# Editing an antibody Fv against PhoB

Our target was PhoB, the OmpR-family phosphate regulon response regulator from Nocardioides.

Target sequence: MASVLVADDDPDICFLLELHLTKSGHDVVAVANGAQALEKYAEHDFDVAVLDVSMPDKSGLDVIREVRAGTRHPDMPIVLLTALAHPTDRERGLVAGADDYVTKPFSLKGLVVLVDRLLADAAARAG

Starting Fv, numbered sequentially along each chain: VH: QVQLQESGPGLVKPSQTLSLTCSFSGFSLTRPGMGVGWIRQPSGKGLEWLAYINWGDFKYYNPSLKSRLTISKDTSKNQVSLKITSVTAADTAVYFCARFRPGYFDYWGQGTLVTVSS VL: DIQMTQSTSSLSASVGDRVTITCRASQRIDNDLAWYQQKPGKAVKLLIYYASNLQSGVPSRFSGSGSGTDYTLTISSLQQEDFATYFCQQGYTPTTTFGQGTKLEIK

The two are predicted to dock like this:
């Protein structure tokens, strides 16, 4: 059971992620853009984030940079959702401090497994 | 206690806009994973989903009706509204609002009858 | 869009019977299926979500099963209060749809 932040400007992606992560027993906060993601991050304690890179105004990379530079939960596990057509976004995301990435289109079951693994790894580091 | 209650005009003339309001208590659309949806049921017929809106302001509409539907929320008042433009006799139904959870509707209002008649 | 079919529109049974109501999806829906009960003049009540999860407050005589395209609602020992109409609903896509309903009547 964990609190998950999801940010993607595609409402169908948000629907699918919210559905599958909720079915796995997580509490999910899904938002449409990076500004909303940072707003919710400031208001709630999240255990992991799944962020689309390509969002208007504040990208997933902008969100990672603010999280990593702050003091609230700077080591929160973050998974980036990237497009296959933009491999430099993957490299830039890892440099910015993402813990892993998934290319679109992706397996929803595979993403849930990845999220659960990152949560387990984070719990082991805290212990 | 989760409760939802629909309010509407009862009677609407053809070609007008039908406006419905769902007032709810026992939960908030500021809480993650929550939403409110609208479902209708013509007399003697089945359930037809119309729309839902979630806490993150994502809106989803029945594709066959999408051009006529508008859903919105007022989280400070715990209200969700639905508008249906250009109504006809086919829009005569009982209208329910229900709390949306990802993939299902767990608590429903009692429903409000709307009749479209000249 | 995904069509949900309840092939039996009406079913007669007696108190104490085991009753099975079926629902078929036009494509696989990964157990994203819910069952609802509706009595005349009453609010709709969720019974089962995600194919097999019993909603809080629903009696244990109700159960859900199935996978892929074929799903069932079972009432293990029918009670007087269970005579109602039952609907299935898929939540696999954002454009959710309901089955036509199965009316369960006293024999």
């Amino acid at each position: 059971m964990a609190s998950v932040l999801v940010a993607d400007d595609d409402p169908d992606i948000c629907f699918l992620l919210e559905l599958h992560l909720t079915k796995s027993g997580h509490d999910v906060v899904a938002v449409a853009n990076g500004a909303q993601a940072l707003e919710k991050y400031a208001e709630h304690d999240f255990d992991v984030a799944v962020l689309d890179v390509s969002m208007p105004d504040k990208s997933g990379l902008d969100v990672i940079r603010e999280v990593r530079a702050g003091t609230r939960h700077p080591d929160m596990p973050i998974v980036l959702l990237t497009a296959l057509a933009h491999p430099t976004d993957r490299e830039r995301g890892l440099v910015a401090g993402a813990d892993d990435y998934v290319t679109k289109p992706f397996s929803l079951k595979g993403l849930v497994v990845l999220v659960d693994r990152l949560l387990a790894d984070a719990a082991a580091r805290a212990g | 206690q989760v409760q939802l209650q629909e309010s509407g005009p009862g009677l609407v003339k053809p070609s007008q806009t039908l406006s419905l309001t769902c007032s709810f208590s026992g939960f908030s659309l500021t809480r993650p994973g929550m939403g409110v949806g609208w479902i209708r049921q013509p007399s003697g017929k089945g359930l037809e989903w119309l729309a839902y809106i979630n806490w993150g302001d994502f809106k989803y509409y029945n594709p066959s009706l999408k051009s006529r539907l508008t859903i919105s929320k007022d989280t400070s008042k715990n209200q969700v509204s639905l508008k249906i433009t250009s109504v006809t006799a086919a829009d005569t139904a009982v209208y329910f609002c229900a709390r949306f959870r990802p993939g299902y509707f767990d608590y429903w209002g009692q429903g409000t009858l709307v009749t479209v008649s000249s | 869009d995904i069509q949900m079919t309840q092939s039996t529109s009406s079913l007669s049974a007696s108190v104490g019977d085991r009753v099975t109501i079926t629902c078929r999806a036009s494509q696989r829906i990964d157990n994203d299926l819910a069952w609802y009960q509706q009595k005349p003049g009453k609010a709709v009540k969720l019974l089962i979500y995600y194919a097999s999860n019993l909603q809080s407050g629903v009696p244990s005589r109700f159960s859900g099963s199935g996978s892929g395209t074929d799903y069932t609602l079972t009432i293990s020992s029918l009670q007087q209060e269970d005579f109602a109409t039952y609907f299935c609903q898929q939540g696999y896509t954002p454009t959710t749809t309901f089955g036509q309903g199965t009316k369960l009547e006293i024999k």

Every structure and binding change here came from a model's predictions, and none was measured.

## Trial 1: heavy Gly56→Asn

Relative to the start, heavy Gly56→Asn was predicted to disfavor complex formation. This CDR-H2 glycine had just grazed target Ala30 and Gln36. With asparagine, the model could not place the antibody confidently, perhaps for lack of room, so we kept glycine.

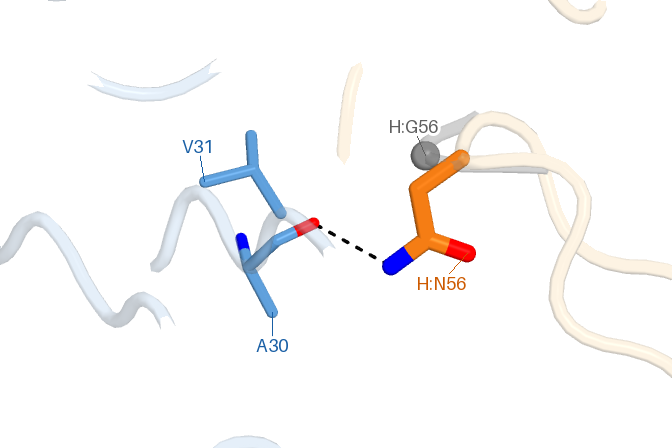
Heavy Gly56→Asn, with the old residue gray, the new one orange, and target Ala30 and Val31 blue. Throughout, dashed lines are the polar contacts of just the one model drawn; the description keeps to bonds found in a majority of the models.

## Trial 2: heavy Pro102→Ala

With heavy Pro102→Ala, the binder's predicted grip was far worse. In CDR-H3, proline had rested against target Glu18, Leu19 and Thr22, and alanine gave no reliable pose. The ring probably supplied both contact surface and stiffness against that helix.

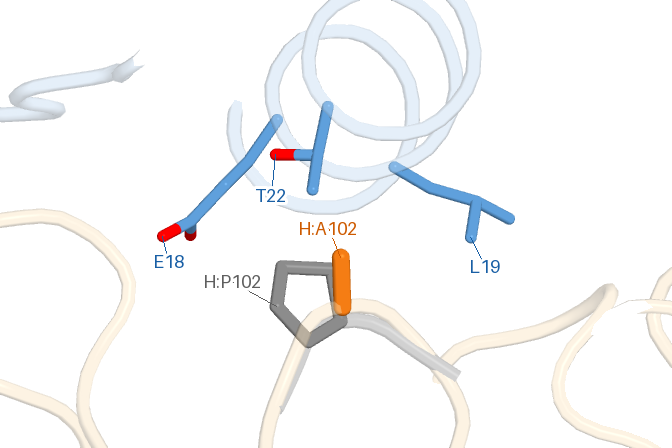
Heavy Pro102→Ala, laid onto the earlier pose, with target Glu18, Leu19 and Thr22.

## Trial 3: heavy Tyr60→Leu

Here we modeled heavy Tyr60→Leu, and it appeared to impair binding greatly. This CDR-H2 tyrosine had hydrogen-bonded to the backbone of target Pro11 and packed against Pro11 and Phe15. Leucine lacks both the hydroxyl and the ring, which may explain why no convincing complex emerged.

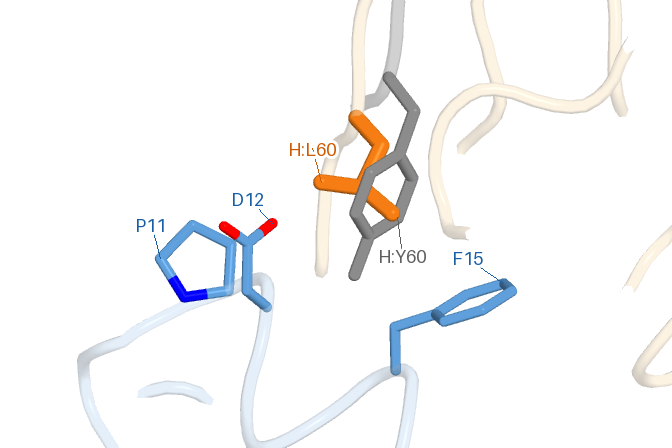
Heavy Tyr60→Leu beside target Pro11, Asp12 and Phe15.

## Trial 4: light Thr93→Ile

The light Thr93→Ile variant was expected to bind far worse. Threonine, in CDR-L3, had only brushed target Phe15, yet isoleucine left the docking uncertain. So faint a contact did not explain the loss.

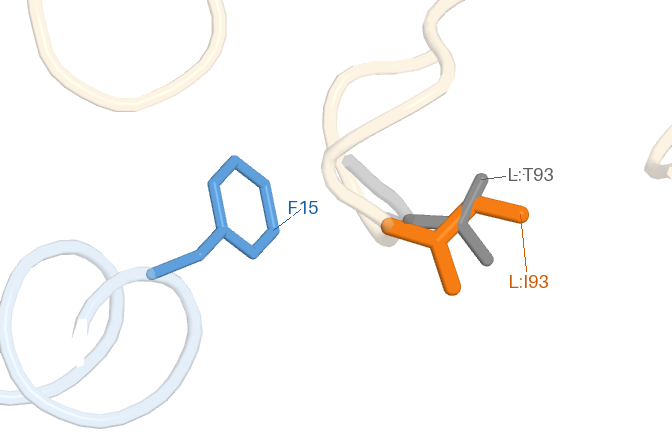
Light Thr93→Ile, laid onto the earlier pose, with target Phe15.

## Trial 5: heavy Trp55→Ala

Relative to the start, still the best design so far, heavy Trp55→Ala was predicted to favor complex formation strongly. The CDR-H2 tryptophan had lain against target Val29 and Lys40. Alanine instead hydrogen-bonded to that lysine through its own backbone, and heavy Arg101 gained a salt bridge with target Asp27. Removing the bulky ring plausibly let the loops settle closer. We carried this edit forward.

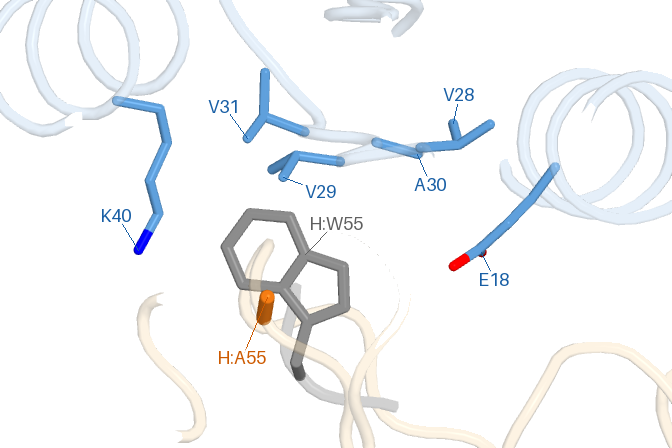
Heavy Trp55→Ala among target residues including Val29 and Lys40.

## Trial 6: light Thr93→Leu

With light Thr93→Leu, the modeled grip was far worse than that of the best design so far. Threonine's glancing contact with target Phe15 again gave way to an unresolved complex. Since isoleucine had behaved alike, the loop may have needed threonine's small size or its hydroxyl.

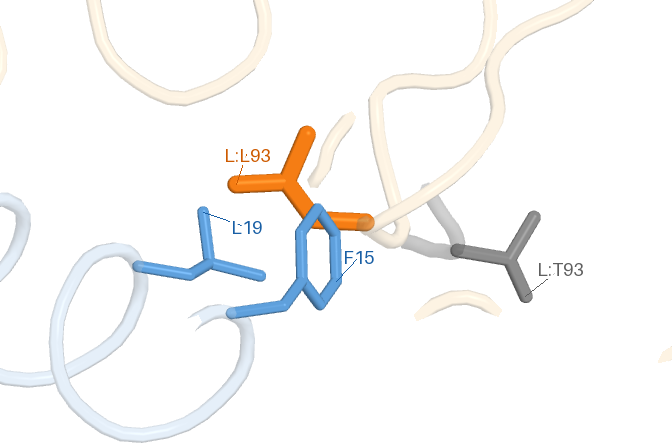
Light Thr93→Leu, laid onto the earlier pose, with target Phe15 and Leu19.

## Trial 7: heavy Pro32→Arg

Next we modeled heavy Pro32→Arg, which appeared to impair binding severely. This CDR-H1 proline had covered Asp27, Val28 and Val29 on a target strand. Arginine contacted only Asp27, forming a salt bridge while heavy Arg101 lost its own. It apparently traded one ion pair for another and gave up nonpolar packing.

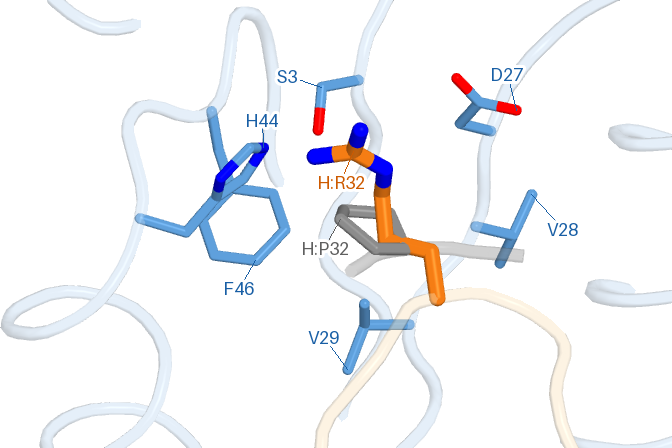
Heavy Pro32→Arg among target residues including Asp27, Val28 and Val29.

## Trial 8: heavy Phe58→Asp

The heavy Phe58→Asp variant bound far worse in the prediction. The CDR-H2 ring had nestled among target Pro11, Cys14, Ala30, Val31 and Ala32, whereas aspartate yielded no dependable placement. A short, charged side chain presumably suited that nonpolar patch poorly.

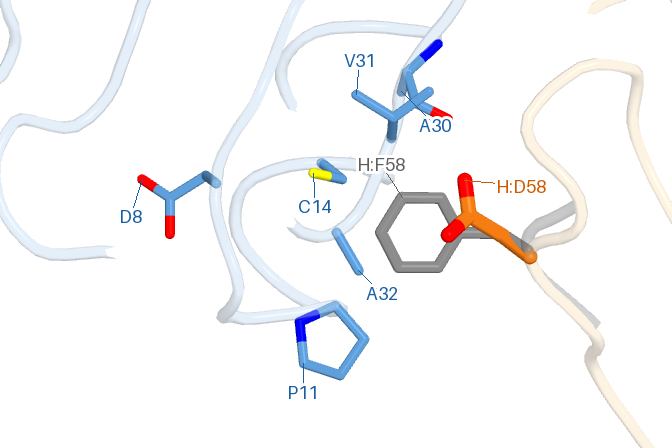
Heavy Phe58→Asp, laid onto the earlier pose, near target Pro11, Cys14 and Ala30 through Ala32.

## Trial 9: light Pro94→Ala

Relative to the best design so far, light Pro94→Ala seemed to leave predicted complex formation about the same. Both residues leaned on target Phe15 from CDR-L3, so a methyl group apparently sufficed. We kept proline.

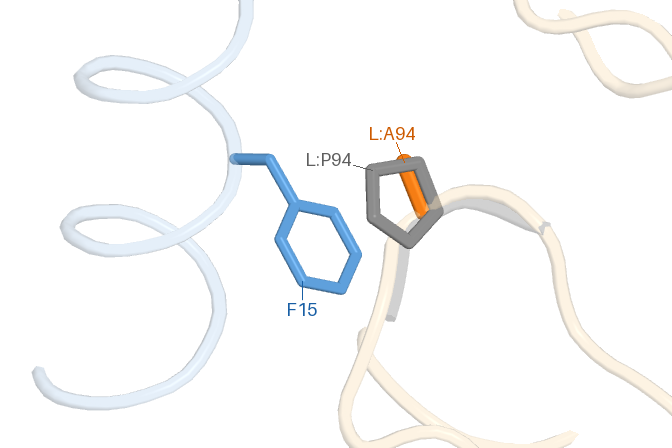
Light Pro94→Ala beside target Phe15.

## Trial 10: heavy Gly56→Lys

With heavy Gly56→Lys, the computed grip was far worse. Glycine by now skimmed target Val29, Ala30, Val31 and Gln36, and lysine produced no trustworthy pose. Its long, charged side chain probably could not fit against the strand.

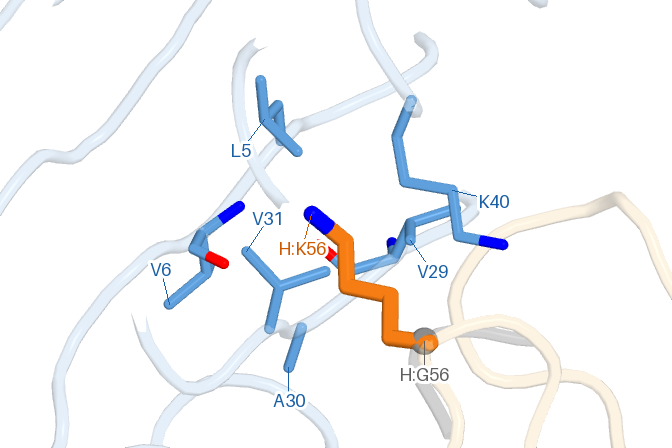
Heavy Gly56→Lys, laid onto the earlier pose, near target Val29, Ala30, Val31 and Lys40.

## Trial 11: light Gly91→Lys

Here we modeled light Gly91→Lys, and it appeared to impair binding. The CDR-L3 glycine had lightly touched target Phe15 and Leu19. Lysine packed against Phe15, and heavy Pro32 picked up target His44, but light Asp30 lost its salt bridge with target Lys23. That loss may have outweighed the added packing.

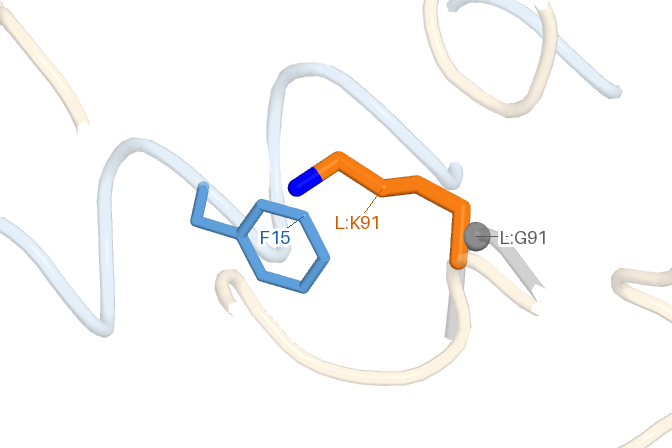
Light Gly91→Lys beside target Phe15.

## Trial 12: heavy Gly56→Asp

The heavy Gly56→Asp variant was predicted to bind worse. Where glycine had hardly touched, aspartate pressed against target Val29 and Ala30 and hydrogen-bonded to the latter's backbone, while heavy Tyr60 gained packing with target Pro11.

But the new negative charge sat near target Glu18, and hydrogen bonds vanished between heavy Thr30 and target His44, heavy Gly33 and target Val28, and heavy Asn54 and target Glu18. Repulsion and displaced loops likely cost more than the new contacts returned.

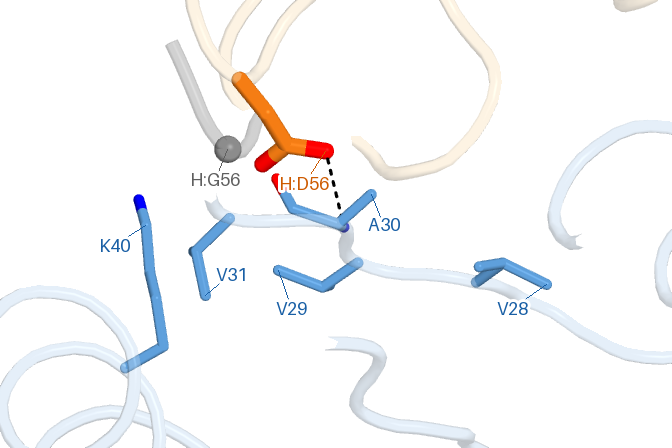
Heavy Gly56→Asp beside target Val28 through Val31 and Lys40.

## Trial 13: heavy Arg101→Asp

Relative to the best design so far, heavy Arg101→Asp left modeled complex formation roughly unchanged. The CDR-H3 salt bridge to target Asp27 disappeared, and aspartate found no lasting partner. Heavy Thr30 and Ala55 lost their backbone hydrogen bonds to target His44 and Lys40, while heavy Tyr60 gained packing with target Pro11. The contacts did not readily explain this tolerance. Arginine stayed.

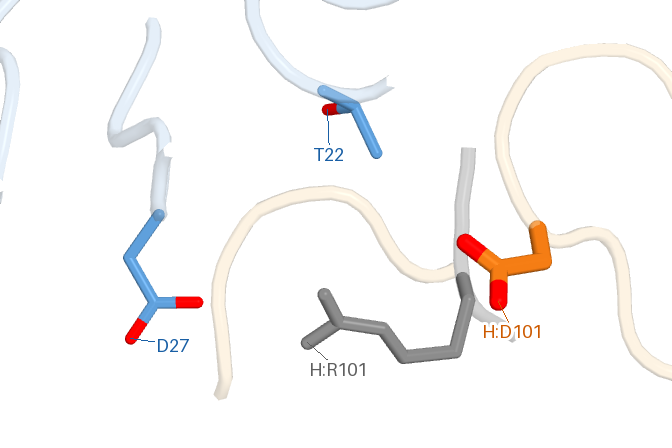
Heavy Arg101→Asp with target Thr22 and Asp27.

## Trial 14: heavy Gly56→Ile

With heavy Gly56→Ile, the binder was expected to grip far worse. Glycine had grazed target Val29 through Val31 and Gln36, while isoleucine left the complex poorly defined. Polar, charged and nonpolar replacements had now all lost ground, suggesting a need for glycine's size or backbone freedom.

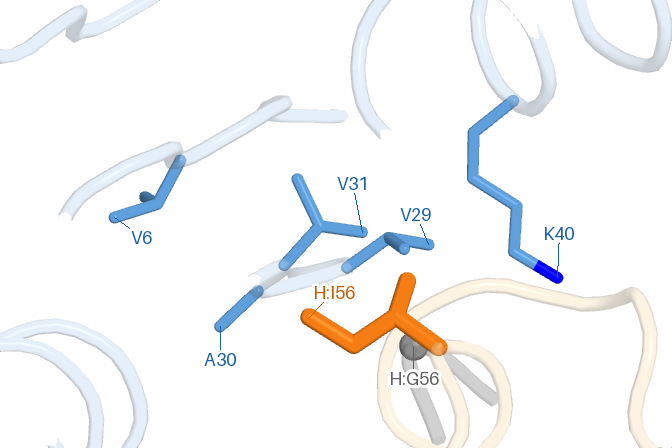
Heavy Gly56→Ile, laid onto the earlier pose, near target Val29, Ala30 and Val31.

## Trial 15: heavy Arg31→Ser

We then modeled heavy Arg31→Ser, and it appeared to enhance binding. Both residues made only marginal contact with target His44 from CDR-H1, so the contacts left the gain unexplained. We kept serine.

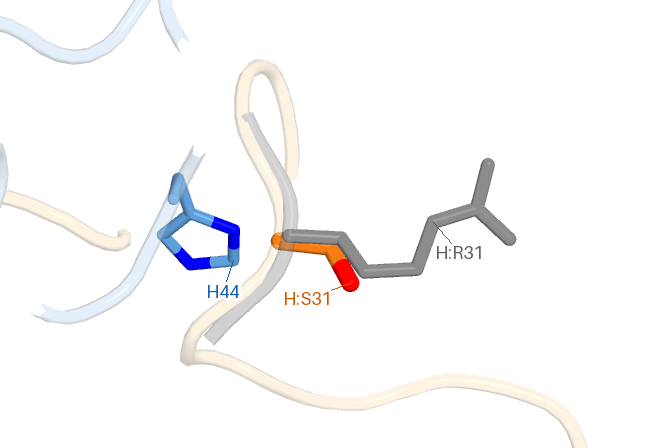
Heavy Arg31→Ser beside target His44.

## What this target wanted from a binder

The best design overall combined heavy Trp55→Ala and heavy Arg31→Ser. It was predicted to bind far better than the start, with moderate confidence in its interface.

Final Fv: VH: QVQLQESGPGLVKPSQTLSLTCSFSGFSLTSPGMGVGWIRQPSGKGLEWLAYINAGDFKYYNPSLKSRLTISKDTSKNQVSLKITSVTAADTAVYFCARFRPGYFDYWGQGTLVTVSS VL: DIQMTQSTSSLSASVGDRVTITCRASQRIDNDLAWYQQKPGKAVKLLIYYASNLQSGVPSRFSGSGSGTDYTLTISSLQQEDFATYFCQQGYTPTTTFGQGTKLEIK

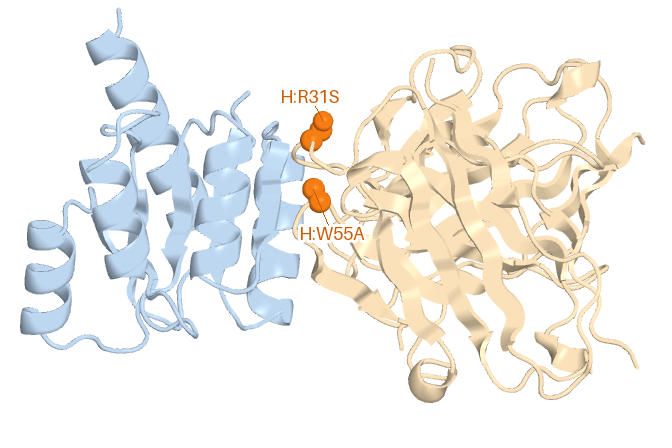
The final complex, with the target pale blue, the binder pale orange, and the side chains from heavy Trp55→Ala and Arg31→Ser as orange spheres.

The predictions favored rings at the main heavy-chain contacts: Phe58 in the target's nonpolar patch, Tyr60 offering its hydroxyl to target Pro11, Pro32 on the strand and Pro102 on the helix. Heavy Gly33 paired backbones with target Val28, and acidic light Asp30 and Asp32 held target Lys23, though those three binder positions were never edited.

Elsewhere, the predictions favored small residues: serine at heavy 31, alanine at heavy 55, glycine at heavy 56 and light 91, and threonine at light 93. They tolerated alanine at light 94 and aspartate at heavy 101. They argued against every side chain tried at heavy 56, larger nonpolar residues at light 93, and new charges at heavy 32, heavy 58 or light 91.